Nanobody mutations against FAD assembly factor SdhE

The target is FAD assembly factor SdhE from Cardiobacteriaceae.

Target sequence: MNPRLAWLSRRGIKELDIVLQSYLQDDYADAPPAEQQAFASLLEYQDPDILDRLFHGVEDSNAQIAALVVRLRGR

Starting nanobody, numbered sequentially along the chain: EVQLVESGGRLVRTGGSLRLSCAASGRTSSIVQMGWFRQAPGKEREVVAAINIGDGETWHADFVKGRFTISRDNAKNTVYLQMNSLKPEDTAVYYCAARARNPRTGDLTTYWGQGTQVTVSS

A model of the two together, with the target as the first chain:
Amino acid sequence: MNPRLAWLSRRGIKELDIVLQSYLQDDYADAPPAEQQAFASLLEYQDPDILDRLFHGVEDSNAQIAALVVRLRGR
Amino acid sequence: EVQLVESGGRLVRTGGSLRLSCAASGRTSSIVQMGWFRQAPGKEREVVAAINIGDGETWHADFVKGRFTISRDNAKNTVYLQMNSLKPEDTAVYYCAARARNPRTGDLTTYWGQGTQVTVSS
Repeated sequence: MNPRLAWLSRRGIKELDIVLQSYLQDDYADAPPAEQQAFASLLEYQDPDILDRLFHGVEDSNAQIAALVVRLRGR
Repeated sequence: EVQLVESGGRLVRTGGSLRLSCAASGRTSSIVQMGWFRQAPGKEREVVAAINIGDGETWHADFVKGRFTISRDNAKNTVYLQMNSLKPEDTAVYYCAARARNPRTGDLTTYWGQGTQVTVSS
């Protein structure tokens, strides 16, 4: 498990922590490099922006992040 | 704003033990996560261990599992890193970090201490 991503995936918001940590634990290592990069980029967002994409229907302009968000919403 | 002060770094022999402390002050009620990072010469800073303030859940990097333990004193807003079975490879500057939420914006900010030097001699 990537230690920096483990640190960043703990946001202190229950619904984010569940989604981000489960993805990192279960899916990240087997994901394509572009998706891995998109996950690292998403974790650099502030929590309101992550929440908007995951739970409030906001589409990201970056196609790789948008595709990752679709996968995260399905969890 | 959050201030962090590390202490306890010093020279120790291989196989020795050392305990680092990090005292948090300022708006400590906004802190959601604390942790320890280290940076050896010529290397990038890396996370060693972390603790969630809300539920007390801890995490340790694989390279220190079984040797280092993060813990917290709730009454003092202080986290510790107990370092056992020290190796020369553990030589680094150790930094305390805290992530705190701005109550106005909801943003998380990472605060850093000044670092404390740990040197493990063969």

All structures and effects here come from a structure prediction model rather than measurement, so real binding may differ.

Problem 1. What does R99P/R101Q, in the nanobody's CDR3 loop, do to the starting design?

Solution. Computed binding goes down. Two positive charges are removed, and proline restricts the backbone. Neither version has a reliable position on the target, so no particular contact can be blamed. The starting design remains the baseline, the best design so far, on which the next step builds.

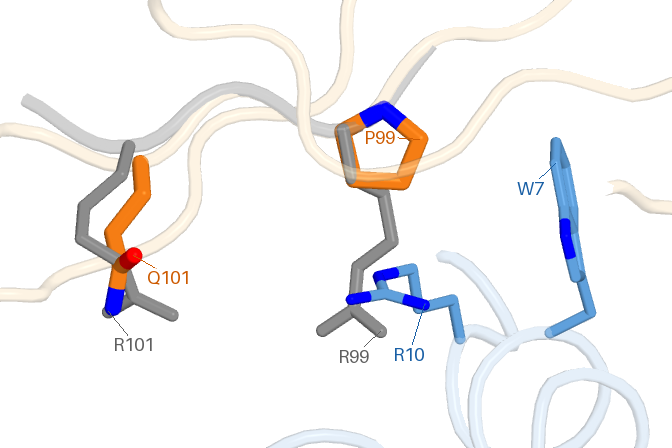
R99P/R101Q near target W7 and R10, with the old binder overlaid on the new pose, old side chains in gray, new ones in orange and target residues in blue. The close-ups each come from a single predicted structure, whose polar contacts are dashed; the discussion ignores those that don't recur across predictions.

Problem 2. How does G35L/L108I, in CDR1 and CDR3, compare with the baseline?

Solution. It is predicted to bind more weakly and is dropped. Binder position 35 gains bulk, while 108 stays hydrophobic but branches closer to the backbone. With the placement still uncertain, contacts offer no explanation.

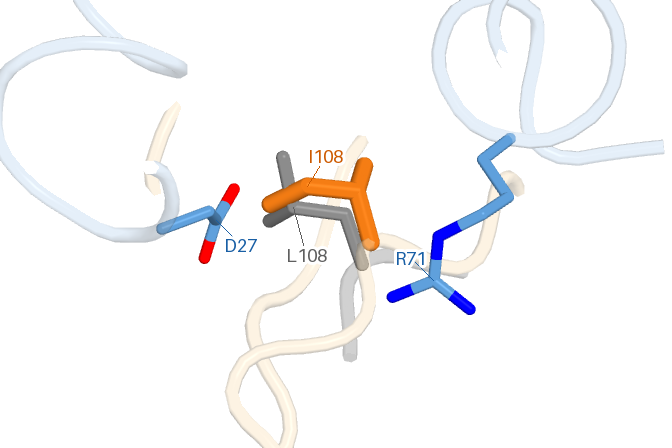
L108I with target D27 and R71, the old binder overlaid on the new pose.

Problem 3. What follows from G35E/R99N?

Solution. The pair is computed to be unfavorable, and the baseline stands. Adding an acid to CDR1 and removing an arginine from CDR3 makes the binder more negative, but there is no dependable structure to show whether charge is the cause.

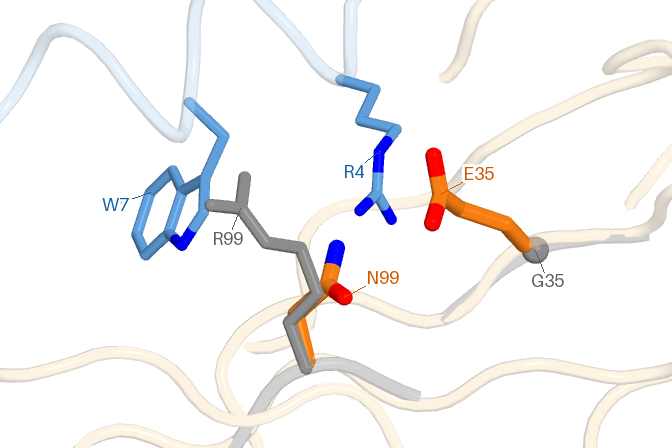
G35E/R99N with target R4 and W7, the old binder overlaid on the new pose.

Problem 4. How does CDR3 respond to A97W/R101I?

Solution. Computed binding goes down, so neither mutation is kept. A small side chain becomes a large ring, and a charged one becomes hydrophobic. The extra nonpolar surface does not settle the binder onto a site.

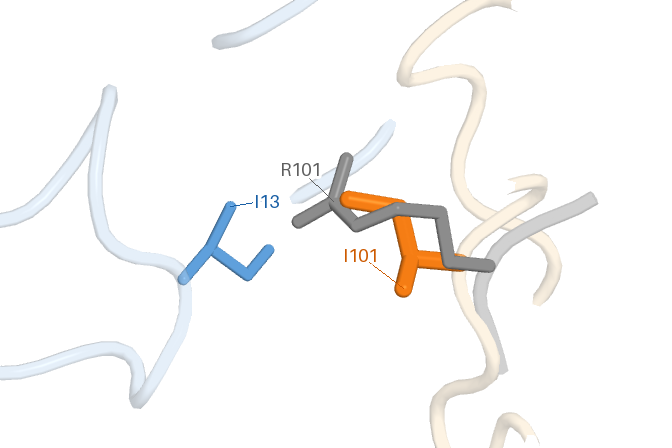
R101I with target I13, the old binder overlaid on the new pose.

Problem 5. What happens when D107Y/L108W puts two aromatic residues into CDR3?

Solution. Predicted binding is about the same, and the baseline is retained. The binder's placement stays unresolved. A neutral pair could mean that neither mutation matters here, or that their effects cancel.

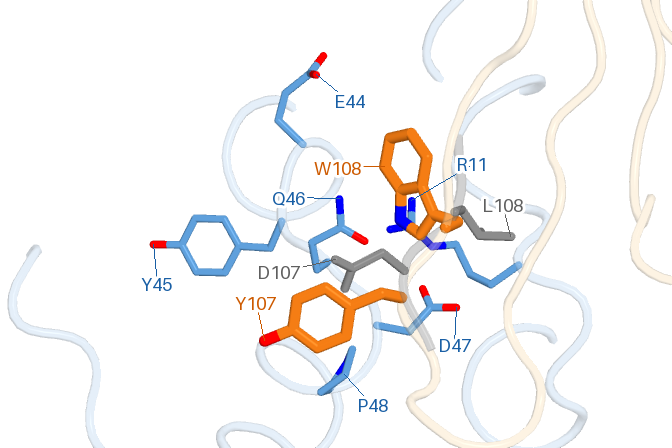
D107Y/L108W with target R11, Q46, D47 and P48.

Problem 6. What is the effect of W59S/T105E, in CDR2 and CDR3?

Solution. The pair is computed to be favorable and becomes the baseline. The binder now has a credible position on the target. Its S59 only grazes target A6, and its E105 makes no consistent contact, so these contacts do not explain the gain. Neither mutation can be credited alone.

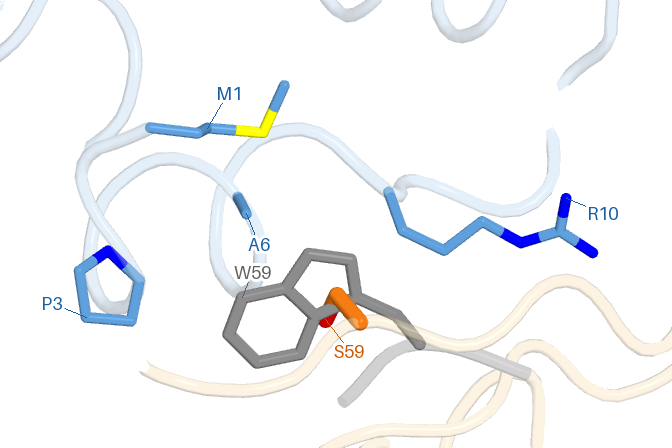
W59S with target M1, P3, A6 and R10.

Problem 7. How does the new baseline respond to R99I/L108W?

Solution. Computed binding goes down sharply, and the pair is discarded. In the baseline, binder R99 lies against target W7 and L8 and hydrogen-bonds to the backbone of W7 and R10, while binder L108 rests on target R11. The variant has no reliable placement. Isoleucine's side chain cannot make those hydrogen bonds, a plausible cause, though the bulky tryptophan may contribute.

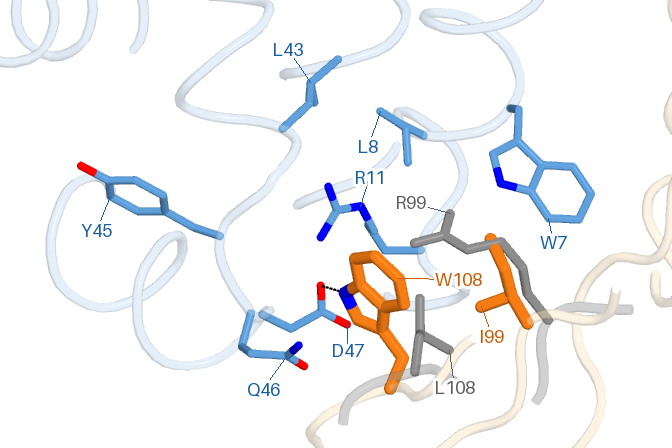
R99I/L108W with target W7, L8, R11 and Q46.

Problem 8. What does Q33E/N52W do in CDR1 and CDR2?

Solution. The variant is predicted to bind much more weakly and is set aside. Beforehand, binder Q33 contacts target W7 and R10 and hydrogen-bonds to the W7 backbone, and binder N52 sits against R10. Afterward, the binding mode is uncertain. An acid near arginine looks attractive, but glutamate lacks glutamine's hydrogen-bond donor, and tryptophan may crowd the site.

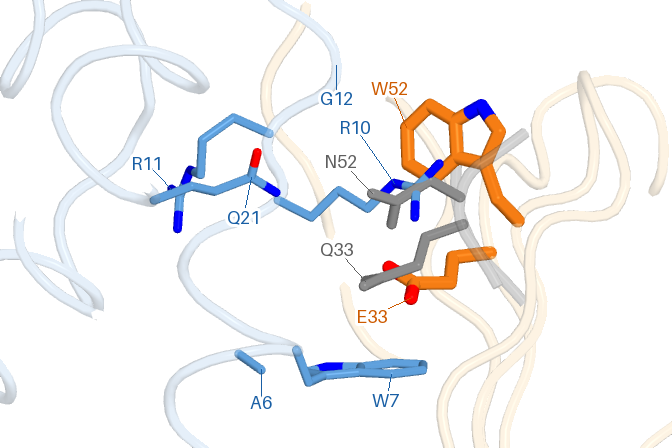
Q33E/N52W with target A6, W7, R10 and R11.

Problem 9. Which way does D55Q/L108K move the prediction?

Solution. Computed binding goes far down, leaving the baseline unchanged. Binder D55, in CDR2, forms a salt bridge with target R10 that neutral glutamine cannot keep. Lysine at 108 brings a positive charge to where leucine meets target R11. Either change could explain why the binder loses its defined position.

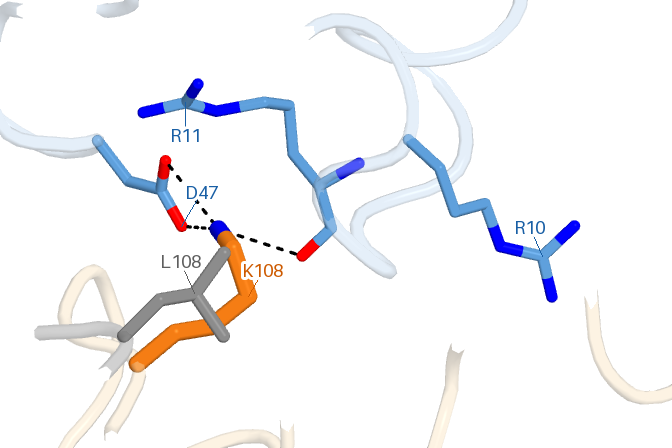
L108K with target R10, R11 and D47.

Problem 10. What comes of Q33V/S59W?

Solution. This variant is predicted to bind more tightly and becomes the baseline. Binder V33 gives up glutamine's hydrogen bond but still fits against target W7 and R10. Binder W59 spreads across target P3, A6 and R10, where serine hardly reaches A6. Better nonpolar coverage of this helix may account for the gain. Tryptophan's removal is part of a favorable pair in step 6, so that step does not show a preference for serine.

Nearby contacts also shift. Binder V47 now meets target W7. Target R10 trades its salt bridge with binder D55 for one with E57 and loses a hydrogen bond to the binder's I53 backbone, while its packing with binder N52 gives way to a hydrogen bond.

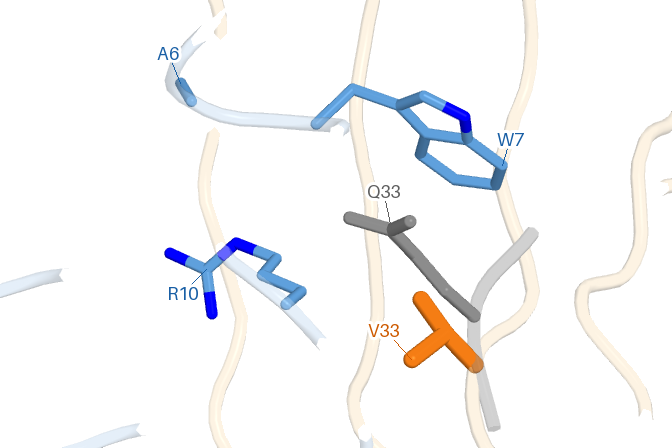
Q33V with target A6, W7 and R10.

Problem 11. How does D107Y/T109D in CDR3 fare?

Solution. Computed binding goes up, and both mutations join the baseline. Binder Y107 keeps aspartate's contact with target Q46 and also reaches P48. Aromatic rings often sit well against proline, which may be the benefit. Binder position 109 has no persistent contact before or after, although this step cannot exclude a contribution from it.

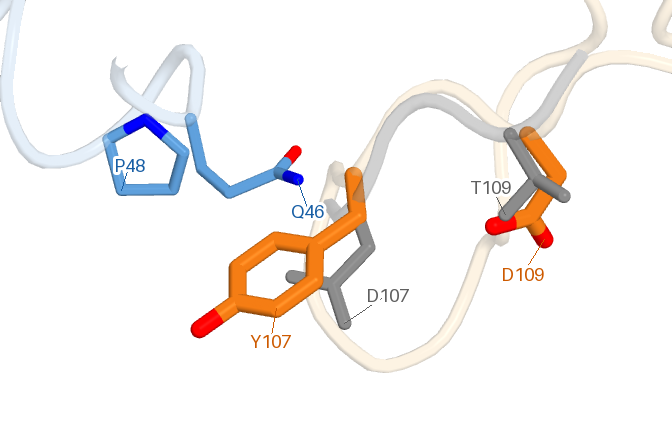
D107Y/T109D with target Q46 and P48.

Problem 12. What is the result of R99Y/Y107T?

Solution. The pair is computed to be strongly unfavorable and is not kept. Binder R99 hydrogen-bonds to the backbone of target W7, L8 and R10 in the baseline, a network that tyrosine's lone hydroxyl is unlikely to reproduce. Threonine at 107 also removes the ring that meets target P48. The variant cannot be placed with confidence.

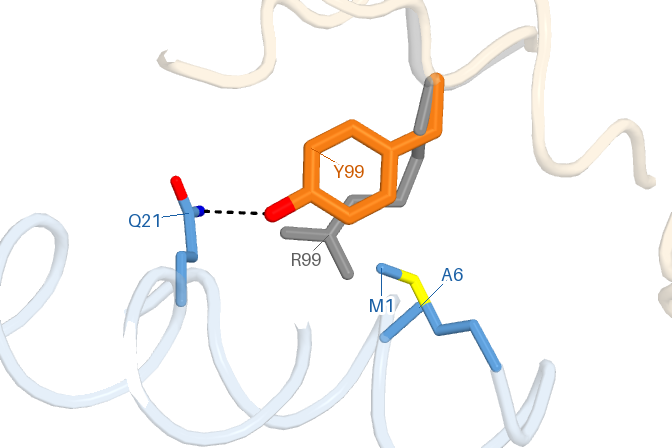
R99Y with target M1, A6 and Q21, the old binder overlaid on the new pose.

Problem 13. What does Y107F/L108V do?

Solution. Computed binding goes down steeply, so the baseline stays. Binder F107 touches target Q46 but no longer P48. Binder V108 loses leucine's contact with target R11, and its backbone hydrogen-bonds to Q46 instead. Binder R99 also loses its hydrogen bond to the target's W7 backbone. Two chemically modest changes seem enough to shift how the loop sits.

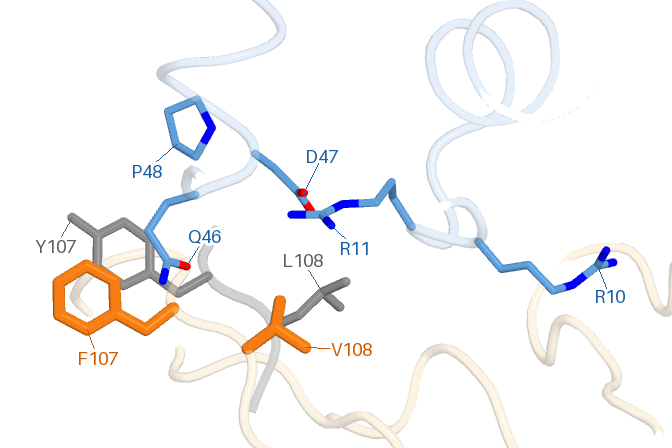
Y107F/L108V with target R11, Q46 and P48.

Problem 14. How does R99Y/R101K compare with the baseline?

Solution. It is predicted to bind far more weakly and is dropped. Binder R101 ordinarily hydrogen-bonds to the backbone of target R11, leans on I13 and forms a salt bridge with D47. Lysine keeps the charge but lacks arginine's broad, flat array of donors. With binder R99 replaced too, CDR3 probably loses two anchors, and no clear binding mode remains.

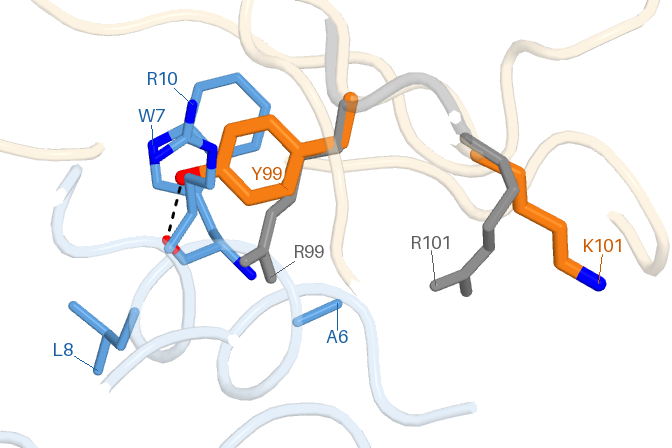
R99Y/R101K with target W7, L8 and R10, the old binder overlaid on the new pose.

Problem 15. What happens with W59L/R101K?

Solution. This pair is computed to be very unfavorable, and the baseline holds. Binder L59 retains contact with target A6 and R10 but loses P3. Binder K101 only brushes target R11, G12 and I13, without arginine's hydrogen bond or salt bridge. New contacts from binder N52 to target R10 and binder A61 to target P3 do not compensate. Charge alone appears insufficient at 101, though the smaller residue at 59 may share the blame.

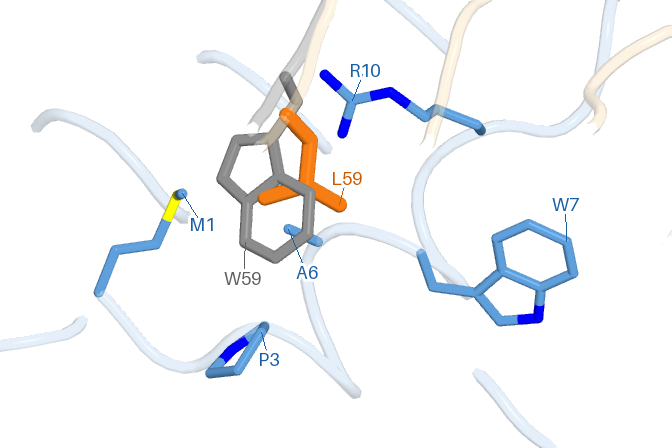
W59L with target P3, A6, W7 and R10.

Problem 16. What effect does R101Y/G106A have in CDR3?

Solution. Computed binding goes down by a wide margin, and both mutations are discarded. Tyrosine cannot replace binder R101's salt bridge to target D47. Binder G106 lies just within reach of target D47 and P48, where alanine might crowd or stiffen the loop. The variant's placement is too uncertain to test either idea.

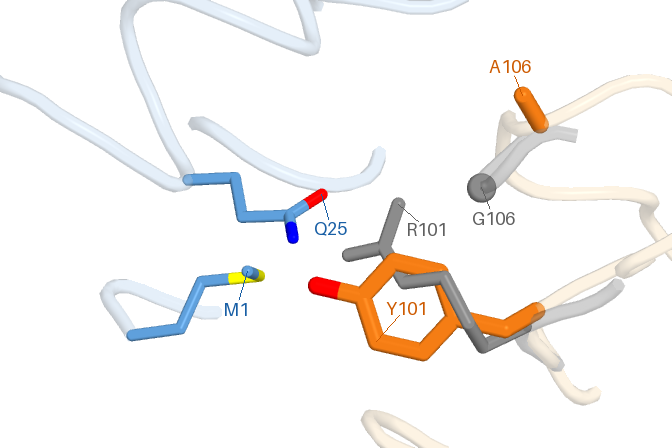
R101Y/G106A with target M1 and Q25, the old binder overlaid on the new pose.

Problem 17. Where does N52V/L108F leave the design?

Solution. It is predicted to bind much more weakly, so the baseline is kept. Valine's side chain cannot supply binder N52's hydrogen bond to target R10, and a rigid phenylalanine at 108 may fit target R11 less well than leucine. The binder no longer has a well-defined position.

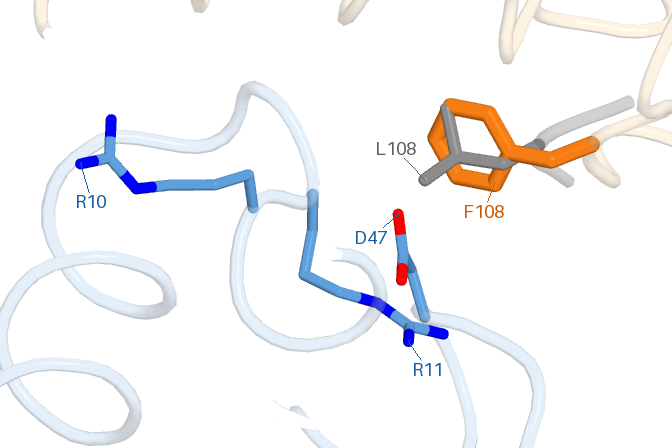
L108F with target R10, R11 and D47.

Problem 18. What does V32P/Y107T do in CDR1 and CDR3?

Solution. The pair is computed to be highly unfavorable and is not adopted. Binder P32 touches target G12 as valine does, while binder T107 keeps target Q46 but loses P48. Elsewhere, binder V47 and R101 lose their packing with target W7 and I13, respectively, and the salt bridge from binder E57 to target R10 breaks. Such scattered losses suggest that the whole binder shifts, which either mutation might cause.

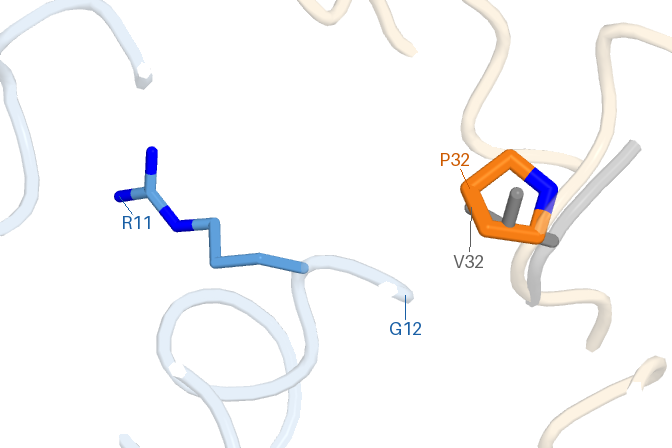
V32P with target R11 and G12.

The best design overall is the baseline from step 11, which differs from the start by Q33V/T105E/D107Y/T109D. It is predicted to bind far more tightly than the start, with moderate confidence in the modelled interface.

Final sequence: EVQLVESGGRLVRTGGSLRLSCAASGRTSSIVVMGWFRQAPGKEREVVAAINIGDGETWHADFVKGRFTISRDNAKNTVYLQMNSLKPEDTAVYYCAARARNPREGYLDTYWGQGTQVTVSS

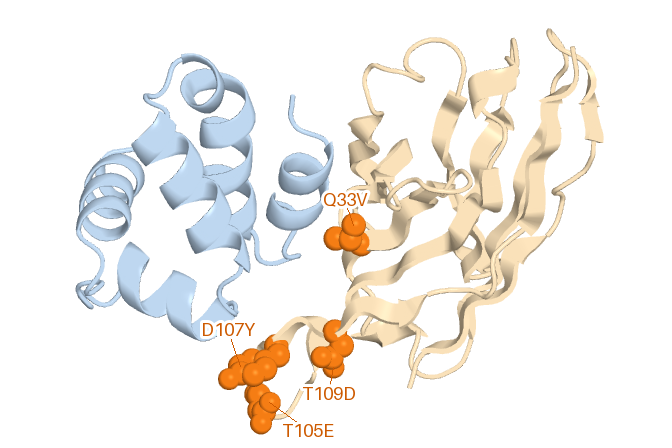
The final complex, with the target in pale blue, the binder in pale orange and the Q33V/T105E/D107Y/T109D side chains as orange spheres.

Against this target, the predictions favor a binder that surrounds target W7 with nonpolar side chains, here V33, A50, A97 and the framework residues F37 and V47. They favor polar partners for target R10, supplied by binder N52 and E57, beside a broad ring at binder 59 covering target P3, A6 and R10.

In CDR3, the favored design has arginines at 99 and 101 that hydrogen-bond to the target backbone, with R101 also pairing with target D47. Binder R99 fills this role despite the like charge of target R11 nearby. Tyrosine at binder 107 spans target Q46 and P48, and leucine at 108 rests against target R11.

The predictions argue against replacing either arginine, even with lysine at 101, and against making binder 52 hydrophobic, trimming Y107 or exchanging L108. Because every step changes two residues, these preferences are inferred from pairs rather than established one position at a time.